The surface this binder covered was a mostly hydrophobic stretch of helix, bordered by acidic side chains and a neighbouring polar patch, on the acyl carrier protein of Fructilactobacillus fructivorans. All structures and outcomes here were computed, with each design judged at its predicted interface, and nothing was measured.

Target sequence: MDREIVFKKVAEITSNRFKVPVDKVTDDLNFTNDLGADFIDMAGFIVELEDEFGDVFTSENTENISDVSDLVDVIIRDTDPKSKKHISKK

Starting binder, an 87-residue minibinder: NEVNSEEEERIIRELARLIRQIAESYQETRDERFLRAATRLLIARARKEGFSERAIRVLLRVLEIALDYELSEEEIFALIRELLRQQ

Backbone model:
Amino acid sequence: MDREIVFKKVAEITSNRFKVPVDKVTDDLNFTNDLGADFIDMAGFIVELEDEFGDVFTSENTENISDVSDLVDVIIRDTDPKSKKHISKK
Amino acid sequence: NEVNSEEEERIIRELARLIRQIAESYQETRDERFLRAATRLLIARARKEGFSERAIRVLLRVLEIALDYELSEEEIFALIRELLRQQ
Repeated sequence: MDREIVFKKVAEITSNRFKVPVDKVTDDLNFTNDLGADFIDMAGFIVELEDEFGDVFTSENTENISDVSDLVDVIIRDTDPKSKKHISKK
Repeated sequence: NEVNSEEEERIIRELARLIRQIAESYQETRDERFLRAATRLLIARARKEGFSERAIRVLLRVLEIALDYELSEEEIFALIRELLRQQ
């Protein structure tokens, strides 16, 4: 999936969830530092992202998510056939 | 072998706070998708703090108890420490 398309979808979801203008959602927008997202906010946000992108998030790949670019990279990596792995999480 | 017990207790207290928040939110909403997402984040946080797979199982067992019982943050903290000490 094209990174620009994924970024635009992530930016829309971020804008809607955290009530910020979509044009203010940049690659380096930090969920905790810039949006004040707490643990509960992030859990709800992940549910919304899964509605759009499917079961792309694991405990391993969410360990280092801090900003919008981290999210986009996880989504691209999981939807890329070359990087797809057997993830036995259910 | 505890190298820094004050830091360990601070981390366990933070995890207890997260477990209480997850349990309270789930008790109000009964949202299974939220619980699954929050559990993944709890595991991710524990791994980032260096918890072993066995220690993570203790955290998940405590979360399960907290979903069924109204436990204070202090009670959750004590339960984590007791179960970690047993193994």

At the start, the binder's first helix laid L18 and I22 against target F39, and Q21 against target I40. Its second helix ran across target A43 and I46, with arginines reaching the surrounding acids. Every substitution below was made in the binder, and each round was compared with the current lead, initially this starting design.

Round 1 paired L18Y with F34D, and computed binding went down. Binder L18 had rested on target F39, and F34 on target I40 and A43. The variant had no reliable pose. Putting a charge against nonpolar side chains was a plausible cost, though the larger tyrosine may also have fitted poorly.

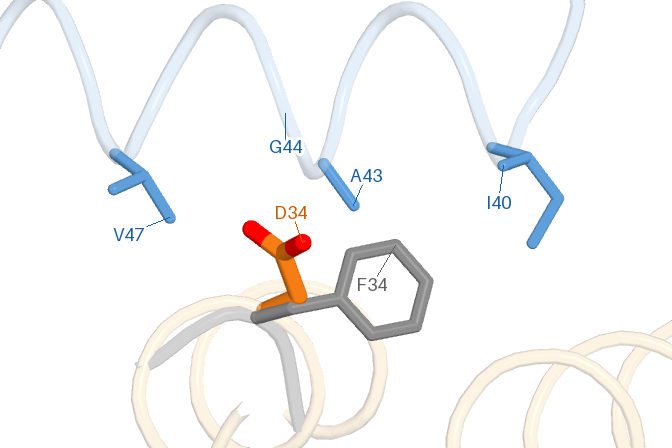
F34D overlaid on the earlier design's pose near target I40, A43 and V47, with the old side chain gray, the new one orange and target residues blue. Here and below, any dashes link polar atoms that lie close in one sampled model; the text counts only contacts that most of the models share.

Round 2 tried A38Y and L41I, which were predicted to destabilize the complex. Binder A38 had only grazed target F39 and A43, while L41 lay against target F39, M42, A43 and I46. No dependable pose emerged. Tyrosine may have needed too much room, or isoleucine's branch near the backbone may have spoiled the fit.

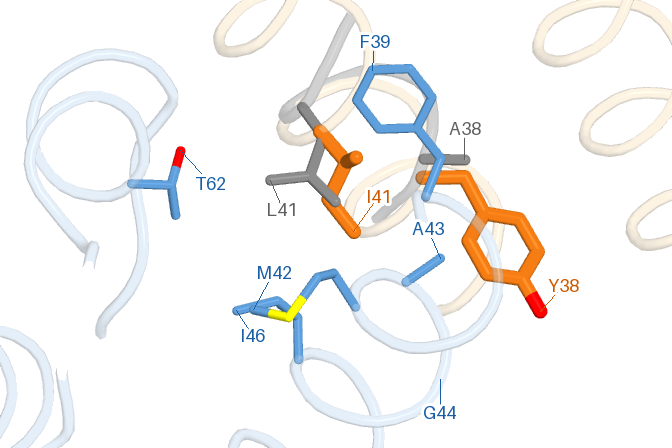
L41I and A38Y beside target F39, M42, A43 and I46.

With R33W and A38D in round 3, the modelled interface deteriorated sharply. Binder R33 had lain along target V47, hydrogen-bonded to its backbone and formed a salt bridge with target D51. The variant could not be placed with confidence, but tryptophan could not have kept that salt bridge, and aspartate added charge beside a hydrophobic patch.

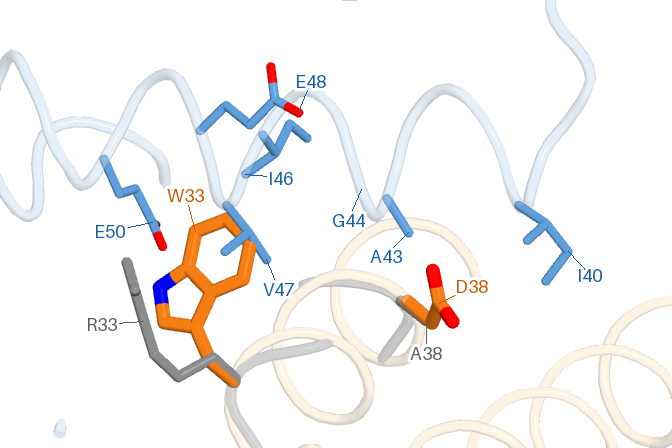
R33W and A38D overlaid on the earlier design's pose, near target A43, V47 and E50.

Round 4 brought F34L and L83G, and computed binding went up. Binder L34 kept the contact with target A43 but gave up the one with target I40. Position 83, in the fourth helix, had no lasting target contact either way. Leucine may have sat more comfortably than the ring, though the two effects were not separated. Both substitutions entered the current lead.

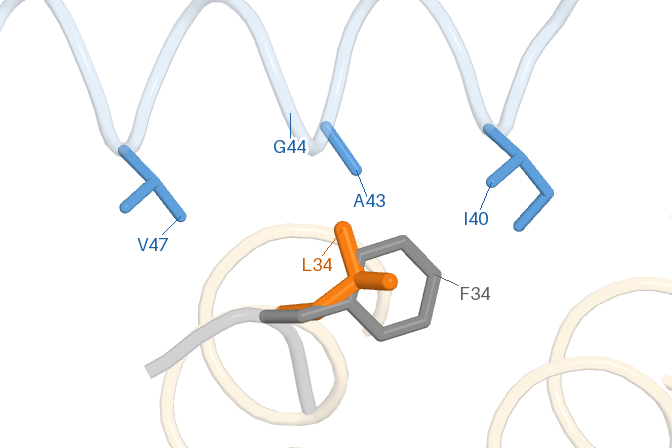
F34L beside target I40, A43, G44 and V47.

Q21R and A44I, in round 5, were predicted to bind worse. Binder R21 traded packing on target I40 for a salt bridge with target D38. At binder position 44, isoleucine kept target T62 and E63 but lost S59, as did the binder's I43 and R47. The bulkier side chain may have pushed this end of the helix away.

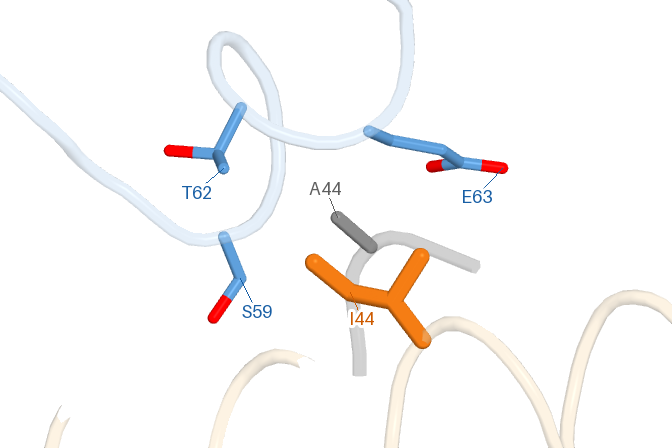
A44I beside target S59, T62 and E63.

Round 6 combined A38V, R47L and K48Y, and computed binding fell steeply. Binder V38 pressed on target A43, and R40 gained contact with target F57. However, L47 merely rested on target S59 where arginine had made a hydrogen bond, and Y48 lost the backbone hydrogen bond to target E63. Crowding at 38 or the loss of positive charge near an acidic edge could have been responsible.

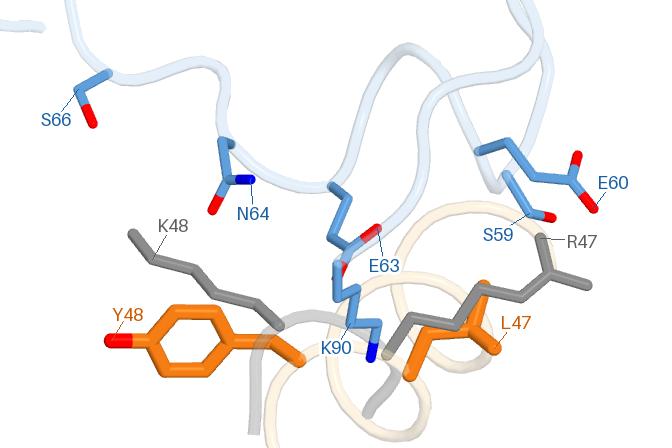
R47L and K48Y near target S59, E60, E63 and N64.

In round 7, R40I and L41F were predicted to destabilize the complex. Binder I40 lay against target T58 and T62 but could not keep the salt bridge to target E50, which binder R36 picked up. F41 retained leucine's partners and also reached target I46. The added packing apparently did not offset the lost arginine or the ring's bulk.

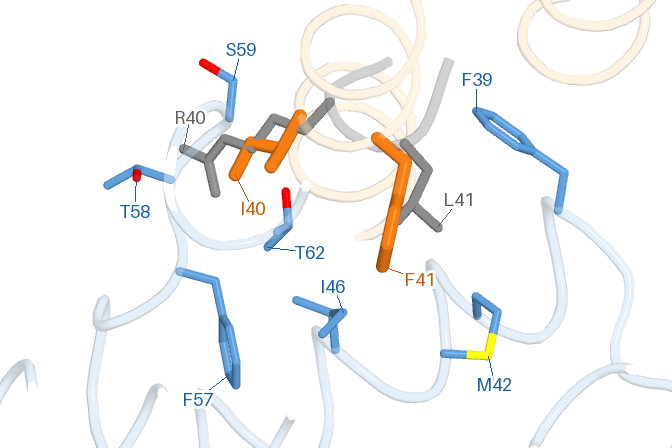
L41F and R40I among target F39, M42, I46, T58 and T62.

The modelled interface improved in round 8, with S25T and D31S. Binder T25 sat on target I40 as serine had, now with an extra methyl group. Loop position 31 had no persistent target contact, while binder R40 gained a salt bridge to target D55. Fuller packing or less negative charge near an acidic target may have helped. Both substitutions were carried forward.

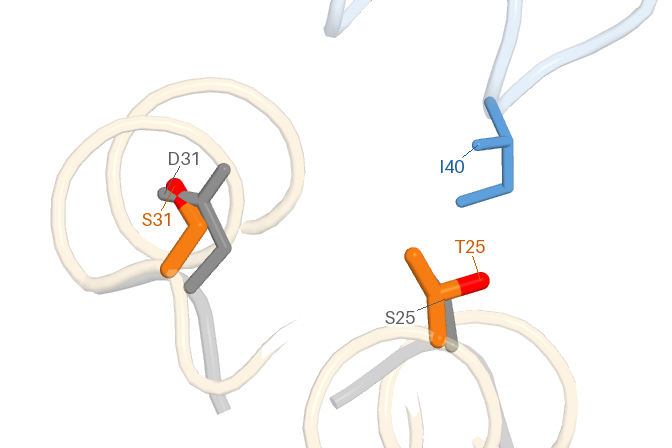
S25T and D31S, with target I40.

Round 9 tested L41M and R47A, and computed binding went down. Methionine kept the same target partners as leucine. Alanine gave up the hydrogen bond to target S59 and the contact with target E60. Binder R40 lost its bridge to target D55 but touched target T58, and binder K48 met target E63. Either the lost polar contacts or methionine's flexibility might have mattered.

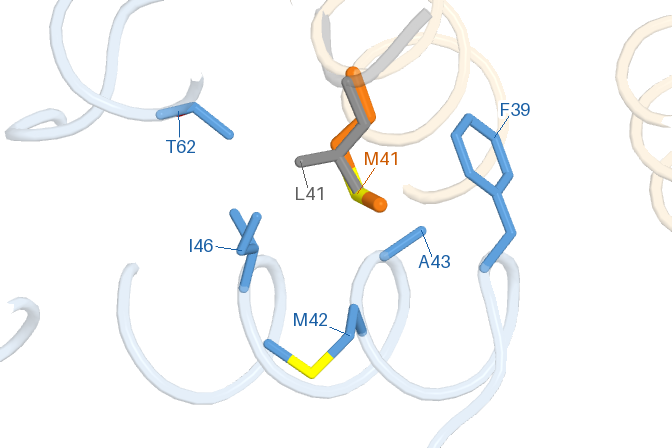
L41M beside target F39, M42, A43 and I46.

Round 10 introduced Q21W, R33L and A38I, a combination predicted to bind far worse. It gave no trustworthy pose. Leucine could not supply binder R33's bonds to target V47 and D51, and the other substitutions added bulk where the binder had already met target I40, F39 and A43.

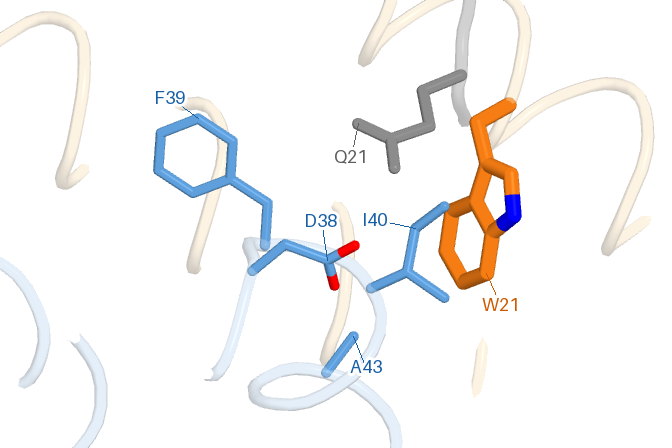
Q21W near target D38, F39, I40 and A43.

For Q21W with L41I in round 11, computed binding dropped heavily. Again the pose was uncertain, this time with binder R33 and A38 intact. Disturbing the packing on target I40, or leucine's fit between target F39 and I46, was therefore a likely cause.

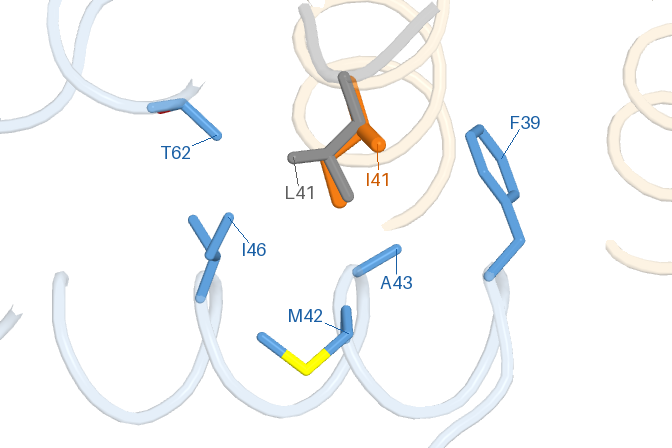
L41I beside target F39, M42, A43 and I46.

Round 12 made Q21N and A44Y, and the modelled interface deteriorated badly. Binder A44 had sat close against target S59 and E63, probably leaving little room for a ring, and the shorter asparagine may not have reached target I40. With no reliable pose, both explanations remained guesses.

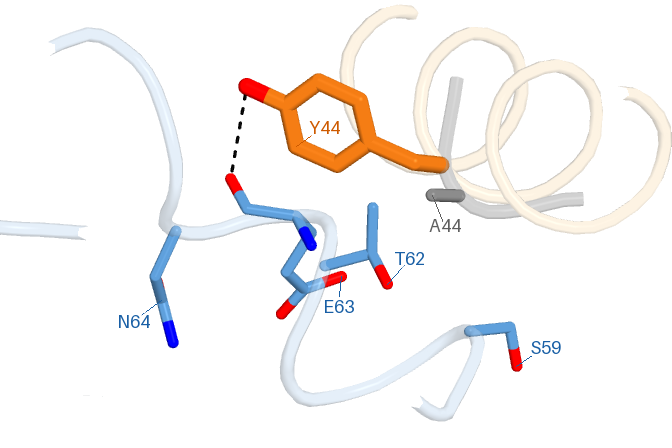
A44Y near target S59, T62, E63 and N64.

I11A, R36D and R47S, in round 13, were predicted to stabilize the complex. Binder positions 11 and 36 made no lasting target contact, and S47 only brushed target E63, giving up arginine's hydrogen bond to target S59. Binder L41 gained target T62 and K48 gained target E63, while R40 lost target D55. The helix may have settled differently once the long arginines were gone. All three joined the current lead.

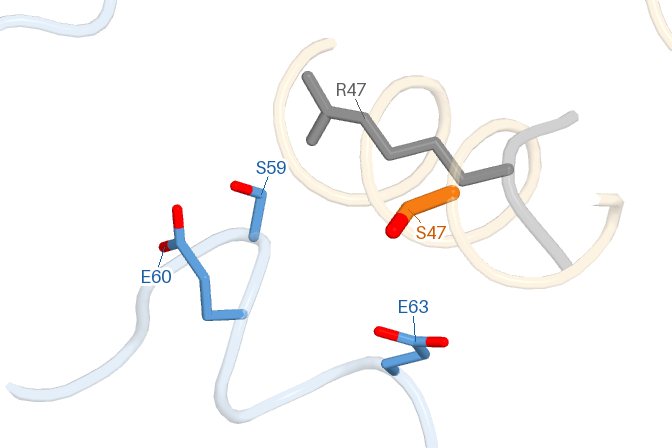
R47S near target S59, E60 and E63.

Round 14 paired A38V with R40I, and computed binding went down a long way. Binder V38 pressed on target F39 and A43. Binder I40 stayed against target T58 and S59 but lost arginine's salt bridge to target E50 and hydrogen bond to the backbone of target F57. Binder L41 exchanged target T62 for I46. Once more, extra hydrophobic contact did not seem to replace the polar anchor.

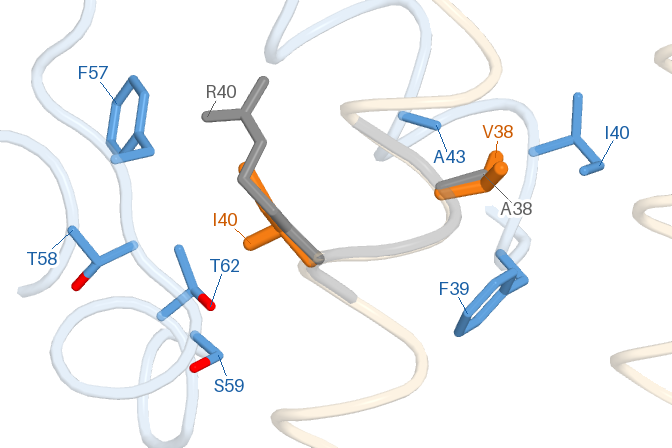
R40I and A38V near target F39, A43, F57, T58 and S59.

Round 15 restored two arginines through D36R and S47R, and the design was predicted to bind worse. Binder R47 regained its hydrogen bond to target S59, R36 grazed target E50, and R40 recovered target D55, but L41 lost target T62. Since A11 stayed in place, this suggested that the pair at 36 and 47 had contributed to the earlier gain, without showing which mattered more.

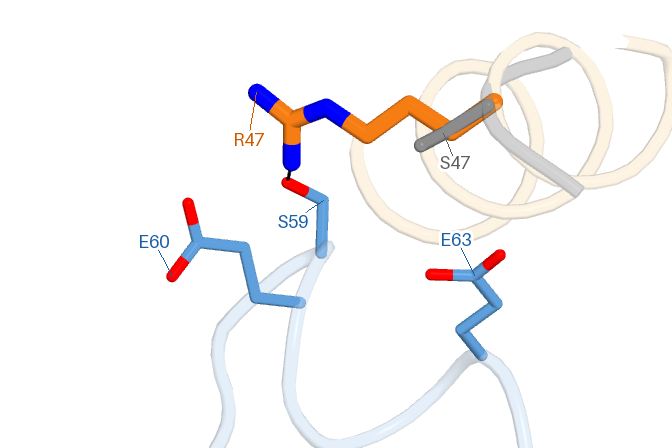
S47R near target S59, E60 and E63.

With L34V and L67F in round 16, the modelled interface deteriorated severely. Binder V34 only skimmed target A43, G44 and V47, where leucine had sat firmly on A43, and binder L41 lost target T62. Valine was probably too short. Position 67, in the third helix, stayed off the interface, though it could have affected the binder's fold.

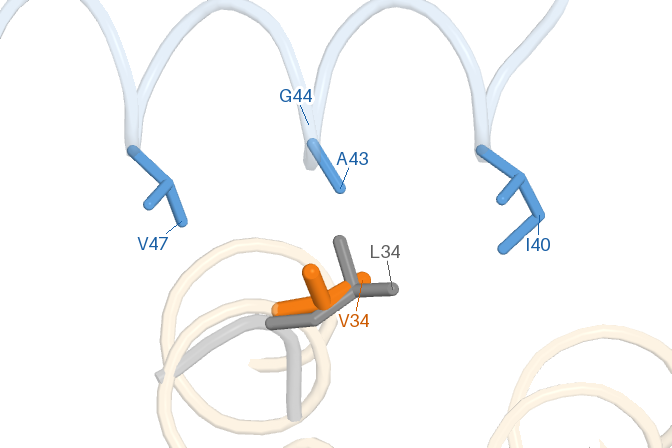
L34V beside target A43, G44 and V47.

Round 17 tried A37E and R40Q, which were predicted to destabilize the complex greatly. No convincing pose was found. Binder A37 had nestled against target A43 and I46, an unpromising place for a larger, charged side chain, and neutral glutamine could not form the salt bridge to target E50.

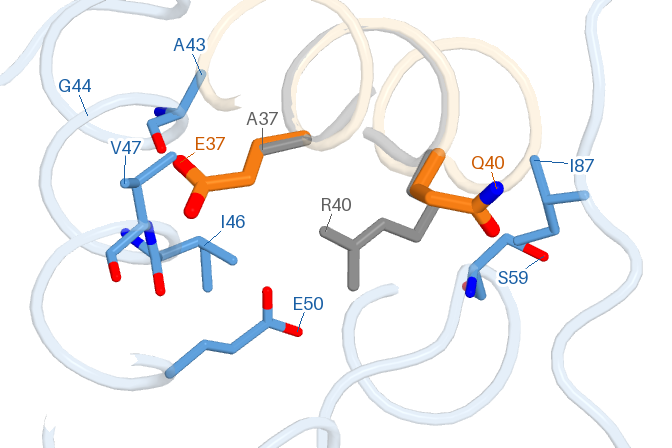
R40Q and A37E overlaid on the earlier design's pose, near target A43, I46, E50 and S59.

In round 18, I43L and L67Q sent computed binding down. Binder L43 made only faint contact with target S59, where isoleucine had packed, and binder L41 again lost target T62. Q67 remained away from the target, so looser packing at 43 and a disturbed binder core were both possible causes.

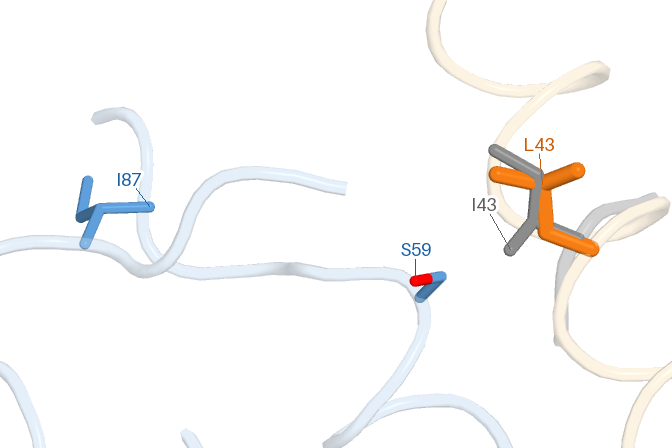
I43L near target S59 and I87.

Round 19 combined S5P, I65M and E70P, and computed binding was essentially unchanged. These binder positions, in the first helix, third helix and a loop, had no steady contact with the target before or after. The current lead was kept.

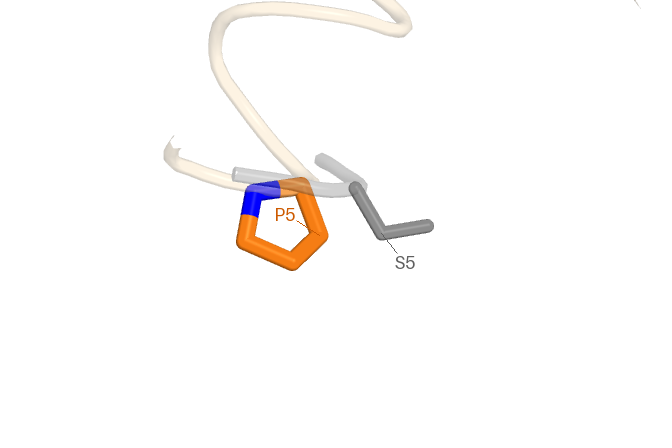
S5P, with no target residue close enough to be drawn.

The best design overall came from round 13. It carried I11A, S25T, D31S, F34L, R36D, R47S and L83G, had a confidently modelled interface, and was predicted to bind far better than the start.

Final binder: NEVNSEEEERAIRELARLIRQIAETYQETRSERLLDAATRLLIARASKEGFSERAIRVLLRVLEIALDYELSEEEIFALIREGLRQQ

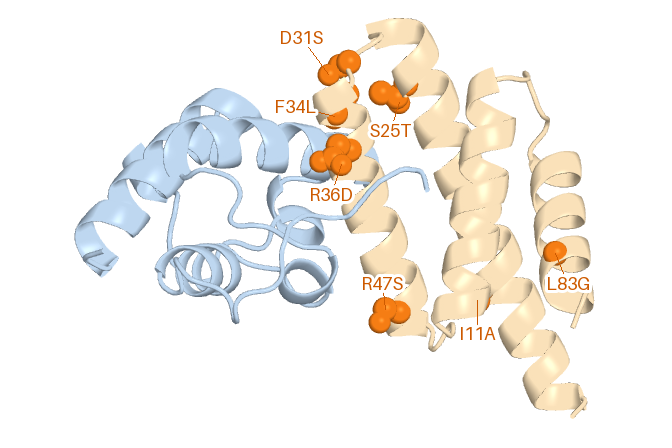
The whole final complex, with the target pale blue, the binder pale orange and side chains that differ from the start as orange spheres.

Because substitutions always came in groups, the preferences at single positions are inferences. On the target's hydrophobic centre, the predictions favored closely fitting side chains: binder L18 and I22 on target F39, Q21 and T25 on target I40, and L41 among target F39, M42, A43 and T62. Leucine at binder position 34, over target A43, featured in better designs than phenylalanine, valine or aspartate did. Alanine was favored at binder positions 37, 38 and 44, where every larger replacement came with lower computed binding.

Around that centre, the predictions favored two binder arginines: R33 for target D51 and the V47 backbone, and R40 for target E50 and the F57 backbone. At the polar patch they favored binder I43 against target S59, K48 against target E63, and serine at 47 together with aspartate at 36. They argued against adding bulk where the helices sit close, placing acids on the hydrophobic patch, or replacing the anchoring arginines. An extra salt bridge or hydrogen bond was not enough by itself, since several designs gained one and were still predicted to bind worse.